How does a small protein grip a surface with so few side chains to hold? This site, on a bacterial helix-hairpin-helix domain-containing protein, consists largely of glycine-rich loops flanked by flexible, positively charged side chains. A binder must find partners for polar groups that are already comfortable in water. All structures and outcomes here are computed from predicted interfaces rather than measured.

The target sequence: MLIVSLSGMGFAADGQVDLNAGTAKELQQLPGVGKGLAKRIVDYRTANGPFKTVEDLIKVKGIGKKTFAKIQDRLTVGSSPQAASSE

The starting binder, a 74-residue helical miniprotein: SEEEEERALELARRVAREVVRERRRNGEKLELEEIRNDVLNRVDQIDGDASEIVAGKDGRGLRKLERIIRRLIQ

Computed backbone of the complex, before any changes:
Amino acid sequence: MLIVSLSGMGFAADGQVDLNAGTAKELQQLPGVGKGLAKRIVDYRTANGPFKTVEDLIKVKGIGKKTFAKIQDRLTVGSSPQAASSE
Amino acid sequence: SEEEEERALELARRVAREVVRERRRNGEKLELEEIRNDVLNRVDQIDGDASEIVAGKDGRGLRKLERIIRRLIQ
Repeated sequence: MLIVSLSGMGFAADGQVDLNAGTAKELQQLPGVGKGLAKRIVDYRTANGPFKTVEDLIKVKGIGKKTFAKIQDRLTVGSSPQAASSE
Repeated sequence: SEEEEERALELARRVAREVVRERRRNGEKLELEEIRNDVLNRVDQIDGDASEIVAGKDGRGLRKLERIIRRLIQ
């Protein structure tokens, strides 16, 4: 019997959220990130192109040094240099 | 609406007062941008719609918040 994985929107492994692929809902899973901040993150990457580093998140209004320090371990910016985008 | 903006800014004002008070008590530097970001983050935790209104794309809410903070940190 096939087990259908009806997950909601899943997280990255170990609870990390991809800044470029994460939806506003997924971003809200980060501690200290609510609806408004999540929307501003999505709006920023829509207007300015994908984040190149996790540090680029600081450029989003509402994210200062303390907030960034709190969530940085839960963030990723796409995959490693060996990213399997063709996969 | 104008009423929603006023309510959102009143919440942000209360939060800004708390943030500035805390930072003064802790001996921290009172930097406008860091306080603004802290306020926006805290408002977002309380009322995400208010956060969106204050950080709206026309910049009007942000400028008003910065004016409030500037007055508080002088």

Each candidate is made from the best design so far, called the parent, and compared with it. Residues belong to the binder unless marked as the target's.

In the model, do R23->Y, N41->T and S51->Y tighten or loosen the complex? They tighten it greatly, and this candidate becomes the parent. On helix 1, R23 sits near the like charge of target K66, whereas tyrosine rests against that lysine. On helix 2, N41 only brushes the target, but T41 meets target G32 and hydrogen-bonds to target T67 and the target G62 backbone. On helix 3, S51 hardly reaches target G36, while Y51 covers target G36 and L37 and bonds to the target K61 backbone. E34 also gains a salt bridge to target K65, and R36 leaves target K61. Less repulsion and better backbone pairing probably both help, though no single substitution can take the credit.

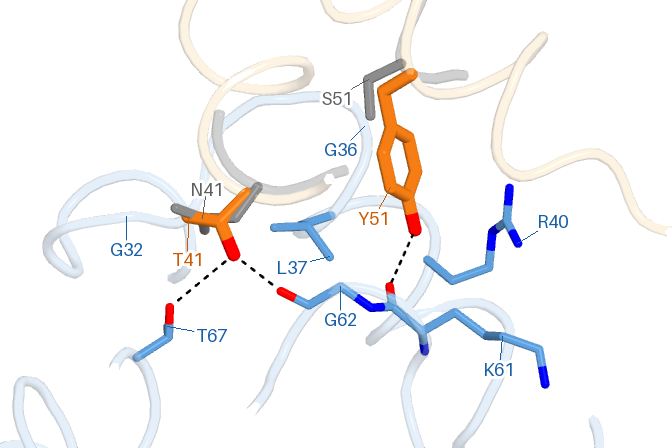
N41->T and S51->Y near target G32, G36, L37, K61, G62 and T67, with old side chains gray, new ones orange and target residues blue. Dashes in these pictures mark polar contacts in a single prediction; the text goes by what most predictions agree on, which may be fewer bonds.

Are E28->Y, D44->M and G48->E a good or a bad idea for predicted binding? A very bad one: the model cannot place this candidate reliably, and the parent stays. Loop residue E28 loses the charge that pairs with target K66, and G48 gains bulk beside target K35 and G36. In the parent, D44 on helix 2 hydrogen-bonds to the backbone of target G34, G36 and L37. A carboxylate suits the exposed amides at the start of a helix, and methionine is a poor substitute.

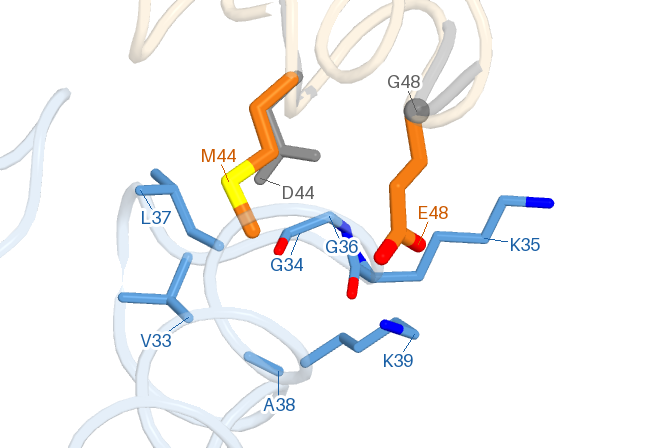
D44->M and G48->E, laid onto the parent's pose, near target G34, K35, G36 and L37.

Are N37->D, E52->L and G59->E favourable or unfavourable in the prediction? Favourable, and all are carried forward. On helix 2, D37 keeps asparagine's bond to the target G62 backbone and its fit against target G62, I63 and G64, while adding a charge that should suit this basic site. On helix 3, L52 trades a salt bridge with target R40 for contact with target G36 and K39. Position 59 makes no lasting contact either way. L40 gains contact with target K61, and Y23 loses its hold on target K66.

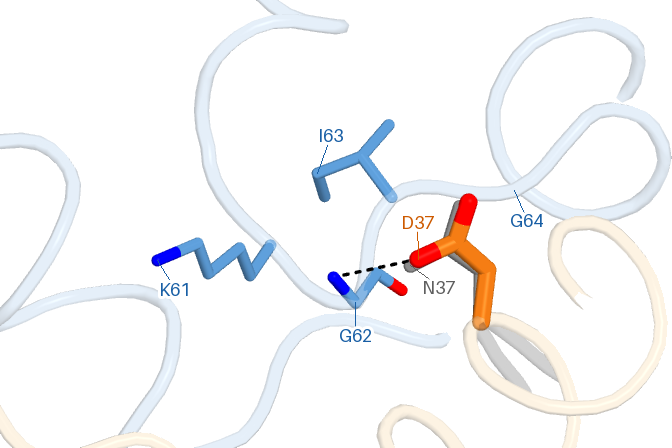
N37->D beside target K61, G62, I63 and G64.

Does modelled binding survive Q45->K and G48->P intact? No, it weakens sharply. Q45 on helix 2 lies against target G32, a contact that lysine gives up while bringing positive charge toward a positive surface. P48 does reach target K35, but D37's bond to target G62, T41's bond to target T67 and D49's salt bridge with target K35 all disappear. Losses so widespread suggest that the binder shifts in its seat.

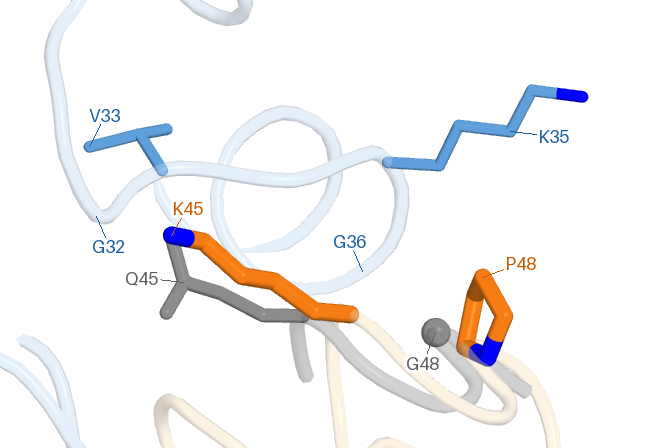
Q45->K and G48->P near target G32, V33, K35 and G36.

Compared with the parent, does the candidate with L40->I, D44->E and L62->F have improved predicted binding? No, it declines steeply, with no dependable pose. L40 on helix 2 lies over target K61 and G62, and L62 on helix 4 also meets target K61. Both replacements stay hydrophobic but change shape. Glutamate at 44 keeps the charge, yet its extra carbon may carry the carboxylate past the target's backbone amides.

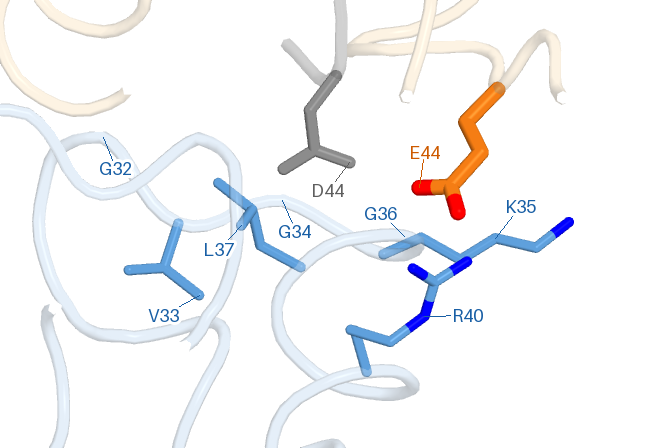
D44->E, laid onto the parent's pose, near target G34, K35, G36 and L37.

Do Q45->S, A55->V and E59->P tighten or loosen the computed complex? They loosen it greatly, leaving the binder's position uncertain. Serine may be too short to follow Q45 to target G32. A55 on helix 3 bonds to target R40 through its own backbone, an approach that branched valine could hinder. E59 has no stable contact to lose, but proline could disturb helix 4.

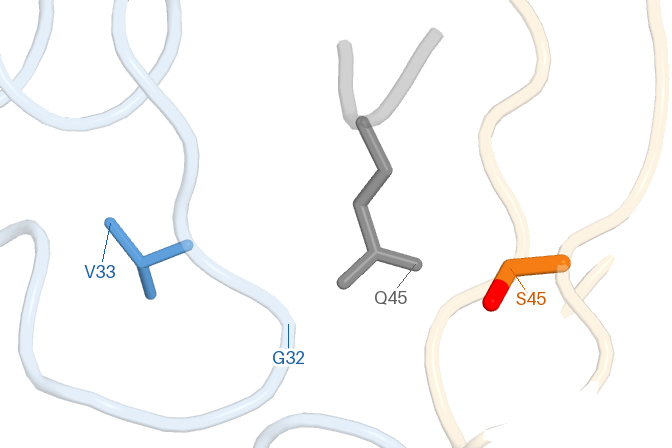
Q45->S, laid onto the parent's pose, near target G32 and V33.

Going by the model, are E28->Q, D37->R and Y51->Q a good or a bad idea? A very bad idea, and no trustworthy complex emerges. Q28 cannot keep the salt bridge to target K66, and R37 puts a long positive side chain where aspartate fits the target's G62 loop. Glutamine at 51 can form hydrogen bonds but lacks the ring that covers target G36, L37 and R40.

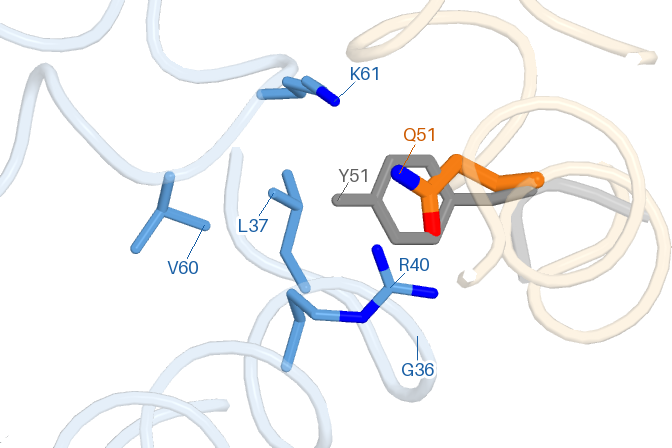
Y51->Q, laid onto the parent's pose, near target G36, L37, R40 and K61.

Should L40->I, L52->R and E59->S be favourable or unfavourable for computed binding? Strongly unfavourable, with no reliable docking. Arginine replaces the leucine lying against target G36 and K39, where it may be repelled, and S59 removes a negative charge. Isoleucine branches closer to the backbone than L40 and may sit less well on target K61 and G62, though it is never tested alone.

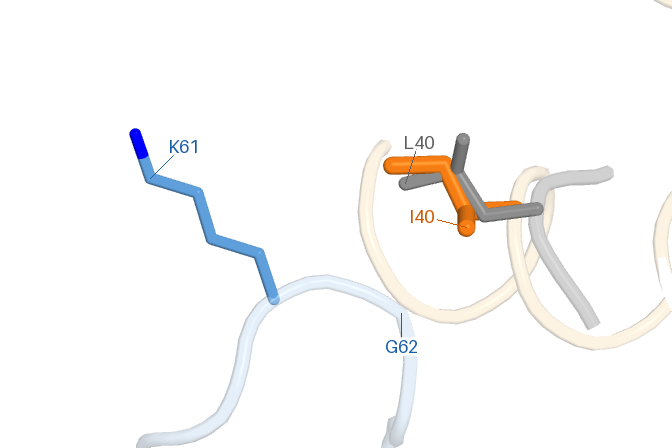
L40->I beside target K61 and G62.

Does predicted binding come through E34->R, D37->H and Y51->Q intact? No, it falls heavily, and the pose is unresolved. R34 brings a like charge near target K65, and H37 swaps a compact acid for a ring at the target's G62 loop. Y51's ring and its bond to the target K61 backbone are again at stake, so several causes are plausible.

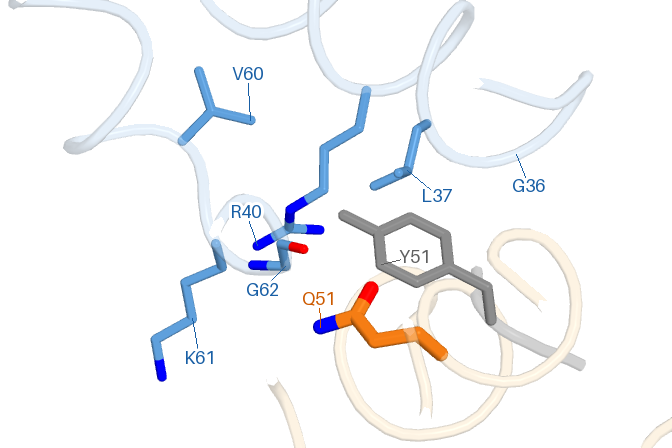
Y51->Q near target G36, L37, R40, K61 and G62.

Relative to the parent, do L40->K, D49->Y and Y51->M improve modelled binding? No, it is far poorer, and the model finds no convincing arrangement. K40 puts a positive charge beside target K61, while Y49 on helix 3 cannot keep aspartate's salt bridge with target K35. Methionine at 51 offers hydrophobic bulk, but no hydroxyl for the target's backbone.

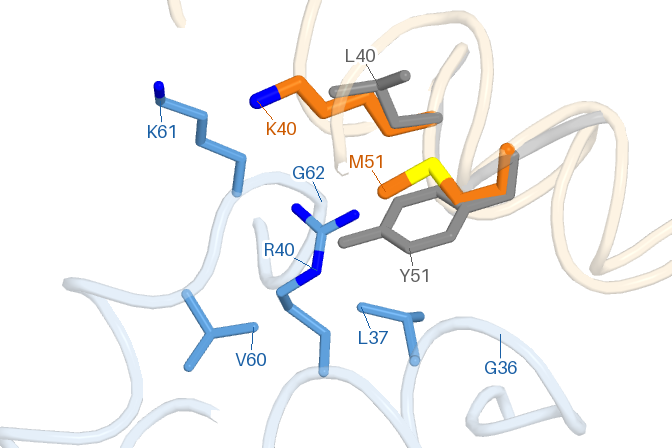
Y51->M and L40->K, laid onto the parent's pose, near target G36, L37, R40, K61 and G62.

In the prediction, do E28->D, Q45->L and E59->D tighten or loosen the complex? They loosen it markedly, and the binder has no settled position. D28 may fall short of target K66, and L45 removes a polar group beside target G32. Still, the charges are preserved and E59 has no regular partner, so the contacts do not readily explain so large a drop.

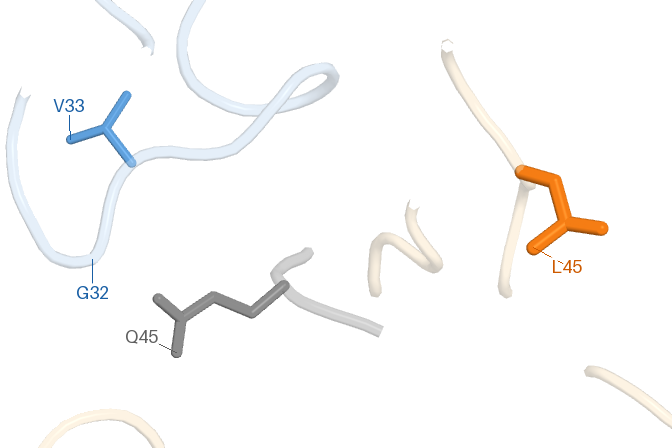
Q45->L, laid onto the parent's pose, near target G32 and V33.

Are G48->P, Y51->R and E59->D a good or a bad idea for computed affinity? A very bad one, giving no credible pose. Arginine replaces Y51's ring with a positive charge near target R40 and K61. Proline may strain helix 3 where G48 passes target G36, while D59 only shortens an acid that makes no lasting contact.

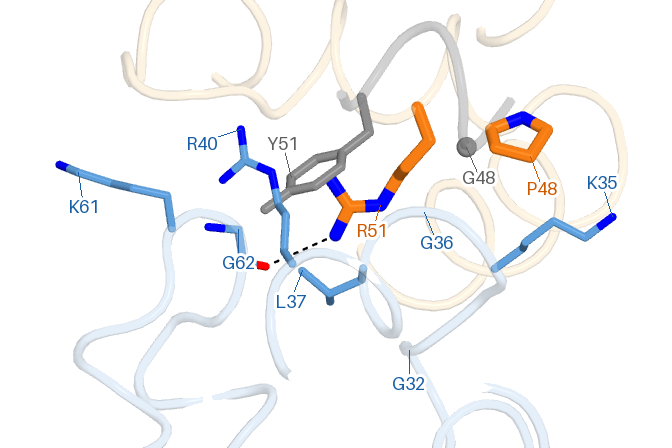
Y51->R and G48->P near target K35, G36, L37, R40 and K61.

Does the model find I53->A and L62->I favourable or unfavourable? Favourable, and this candidate becomes the parent. Position 53 on helix 3 stays clear of the target, and I62 touches target K61 just as leucine does. R36 regains contact with that lysine. The contacts explain little here, although a small adjustment between the binder's helices is possible.

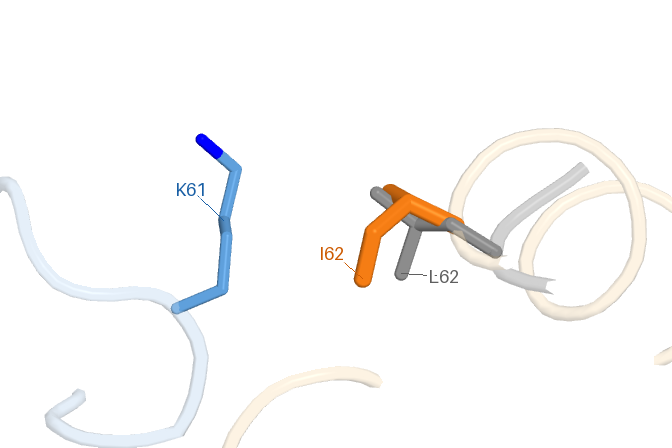
L62->I beside target K61.

Does computed binding survive Y51->A, L52->D and G56->H intact? No, it weakens greatly. A51 merely grazes target G36, giving up tyrosine's broad coverage and backbone bond, and L40 loses target K61. D52 leaves target G36 but forms a salt bridge with target K39, while E59 forms others with target R40 and K61. Loop position 56 only skims target R40, before and after. Exposed charge pairs apparently cannot make up for the lost close fit.

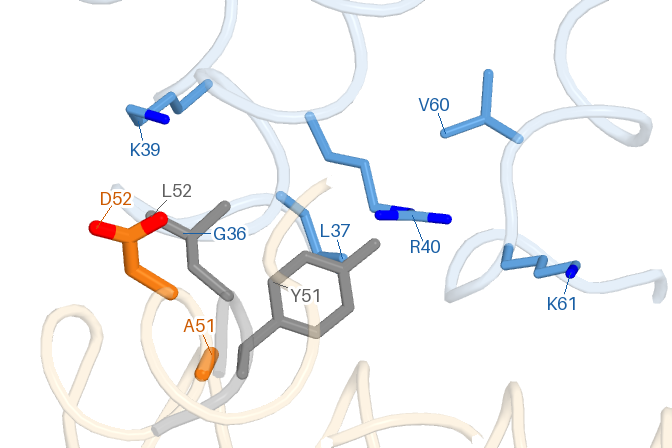
Y51->A and L52->D near target G36, L37, K39, R40 and K61.

Set against the parent, does the candidate with L40->D, G56->D and K57->Y bind better in the model? No, it does far worse. D40 keeps contact with target G62 but loses target K61, and neither new loop residue engages the target. R36 also leaves target K61, while Y51 loses target R40 and its bond to the target K61 backbone. Leucine's nonpolar surface probably serves the lysine's hydrocarbon stem better than an opposite charge does.

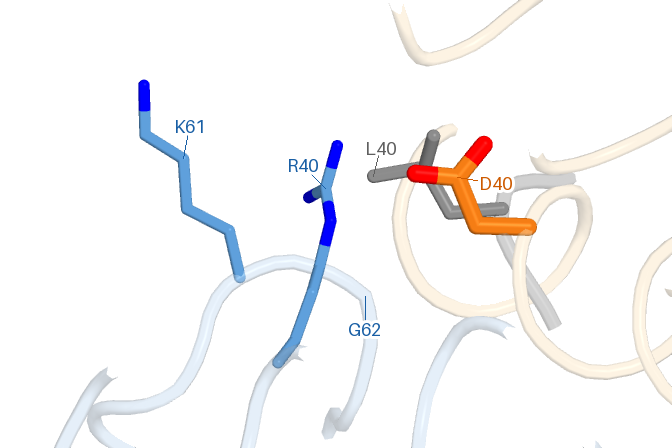
L40->D near target R40, K61 and G62.

Do Y23->Q, E28->F and D37->N tighten or loosen the modelled complex? They loosen it. In this parent, Y23 hydrogen-bonds to target K66 and E28 forms a salt bridge with it. Neither replacement engages the target, and R42 now lies near that lysine's like charge. N37 keeps aspartate's contacts, so the decline may reflect the loss of partners for target K66, the missing charge at 37, or both.

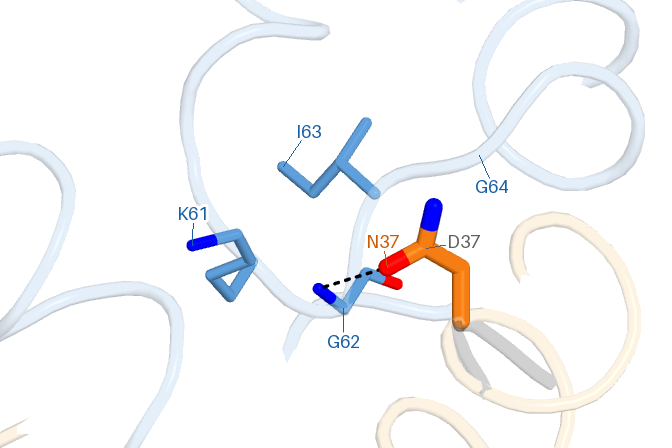
D37->N beside target K61, G62, I63 and G64.

For predicted binding, are Q45->V, D49->I and A55->D a good or a bad idea? A very bad idea, with no placement the model trusts. Q45 only brushes target G32, V33 and G34 in this parent, but isoleucine at 49 forfeits the salt bridge to target K35. Aspartate at 55 might seem to suit target R40, yet it could disturb the backbone bond that alanine makes there.

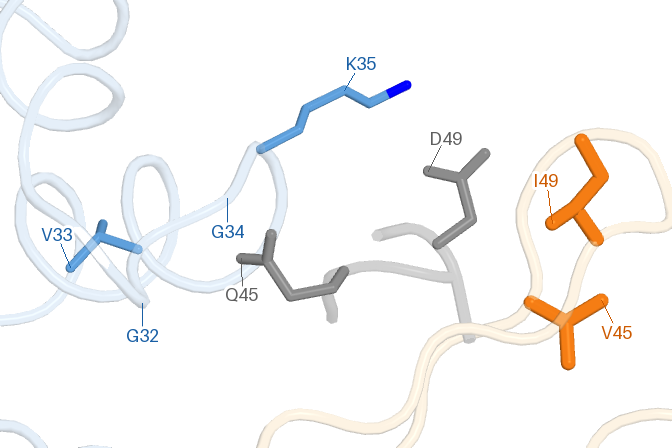
D49->I and Q45->V, laid onto the parent's pose, near target G32, V33, G34 and K35.

Are E34->D, D37->Y and A55->Q predicted to be favourable or unfavourable? Strongly unfavourable, and the docking is uncertain. D34 shortens the helix 2 side chain that reaches target K65. Tyrosine may be too large for D37's place against target G62, I63 and G64, and glutamine adds bulk where A55 approaches target R40.

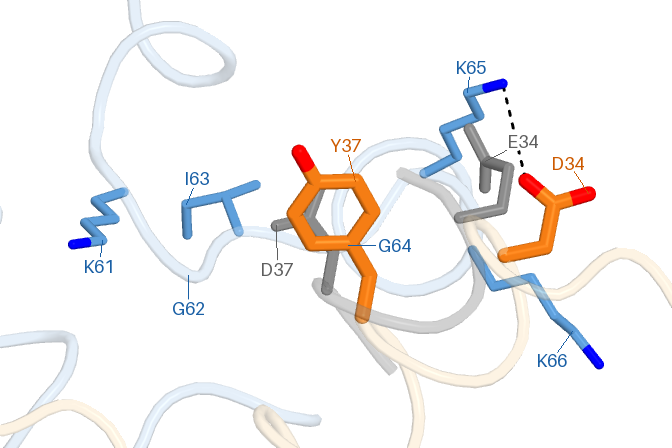
D37->Y and E34->D near target G62, I63, G64, K65 and K66.

In the model, does binding survive Y23->H, D44->S and L52->F intact? No, it drops severely, without a dependable pose. Histidine may not reach target K66 as Y23 does, and phenylalanine could crowd target G36 and K39. Serine can accept hydrogen bonds, but probably lacks the reach and charge that let D44 engage the backbone of target G34, G36 and L37.

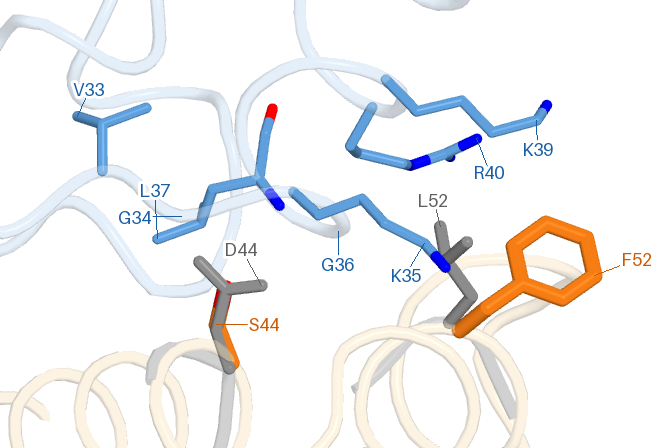
D44->S and L52->F, laid onto the parent's pose, near target G34, G36, L37 and K39.

Which design is best overall? The one carrying R23->Y, N37->D, N41->T, S51->Y, E52->L, I53->A, G59->E and L62->I. Its predicted binding is far better than the starting binder's, and its interface is modelled with confidence.

Its sequence: SEEEEERALELARRVAREVVREYRRNGEKLELEEIRDDVLTRVDQIDGDAYLAVAGKDERGIRKLERIIRRLIQ

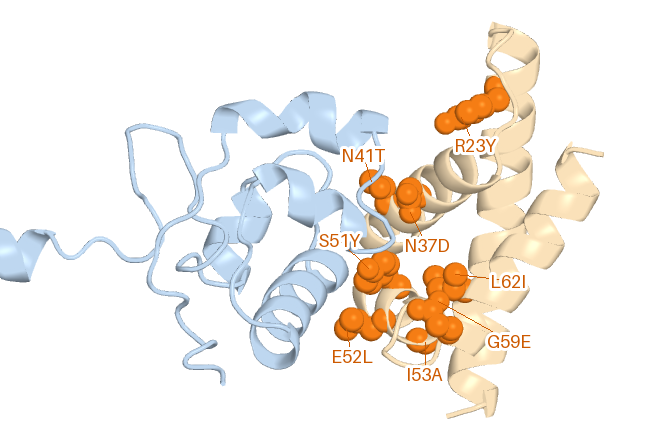
The whole final complex, with the target pale blue, the binder pale orange and side chains that differ from the start as orange spheres.

What does this target want from a binder? The predictions favor compact polar side chains that meet its exposed backbone: aspartate at 44 for target G34, G36 and L37, and aspartate at 37 and threonine at 41 for target G62. They favor tyrosine at 51, which both covers the surface and bonds to the target K61 backbone. Around these, L40 and I62 give nonpolar contact with target K61, L52 lies against target G36 and K39, and a small A55 approaches target R40. At the rim, D49 pairs with target K35, E34 meets target K65, and Y23 and E28 hold target K66.

Because substitutions always come in groups, each individual preference remains an inference. The predictions argue against new positive charges facing the site, prolines in the helices, bulk at 37 or 55, and replacing D44, Y51, L40 or Q45. They also argue against adding acids indiscriminately: even on this basic surface, they favor close fit and backbone hydrogen bonds over extra salt bridges.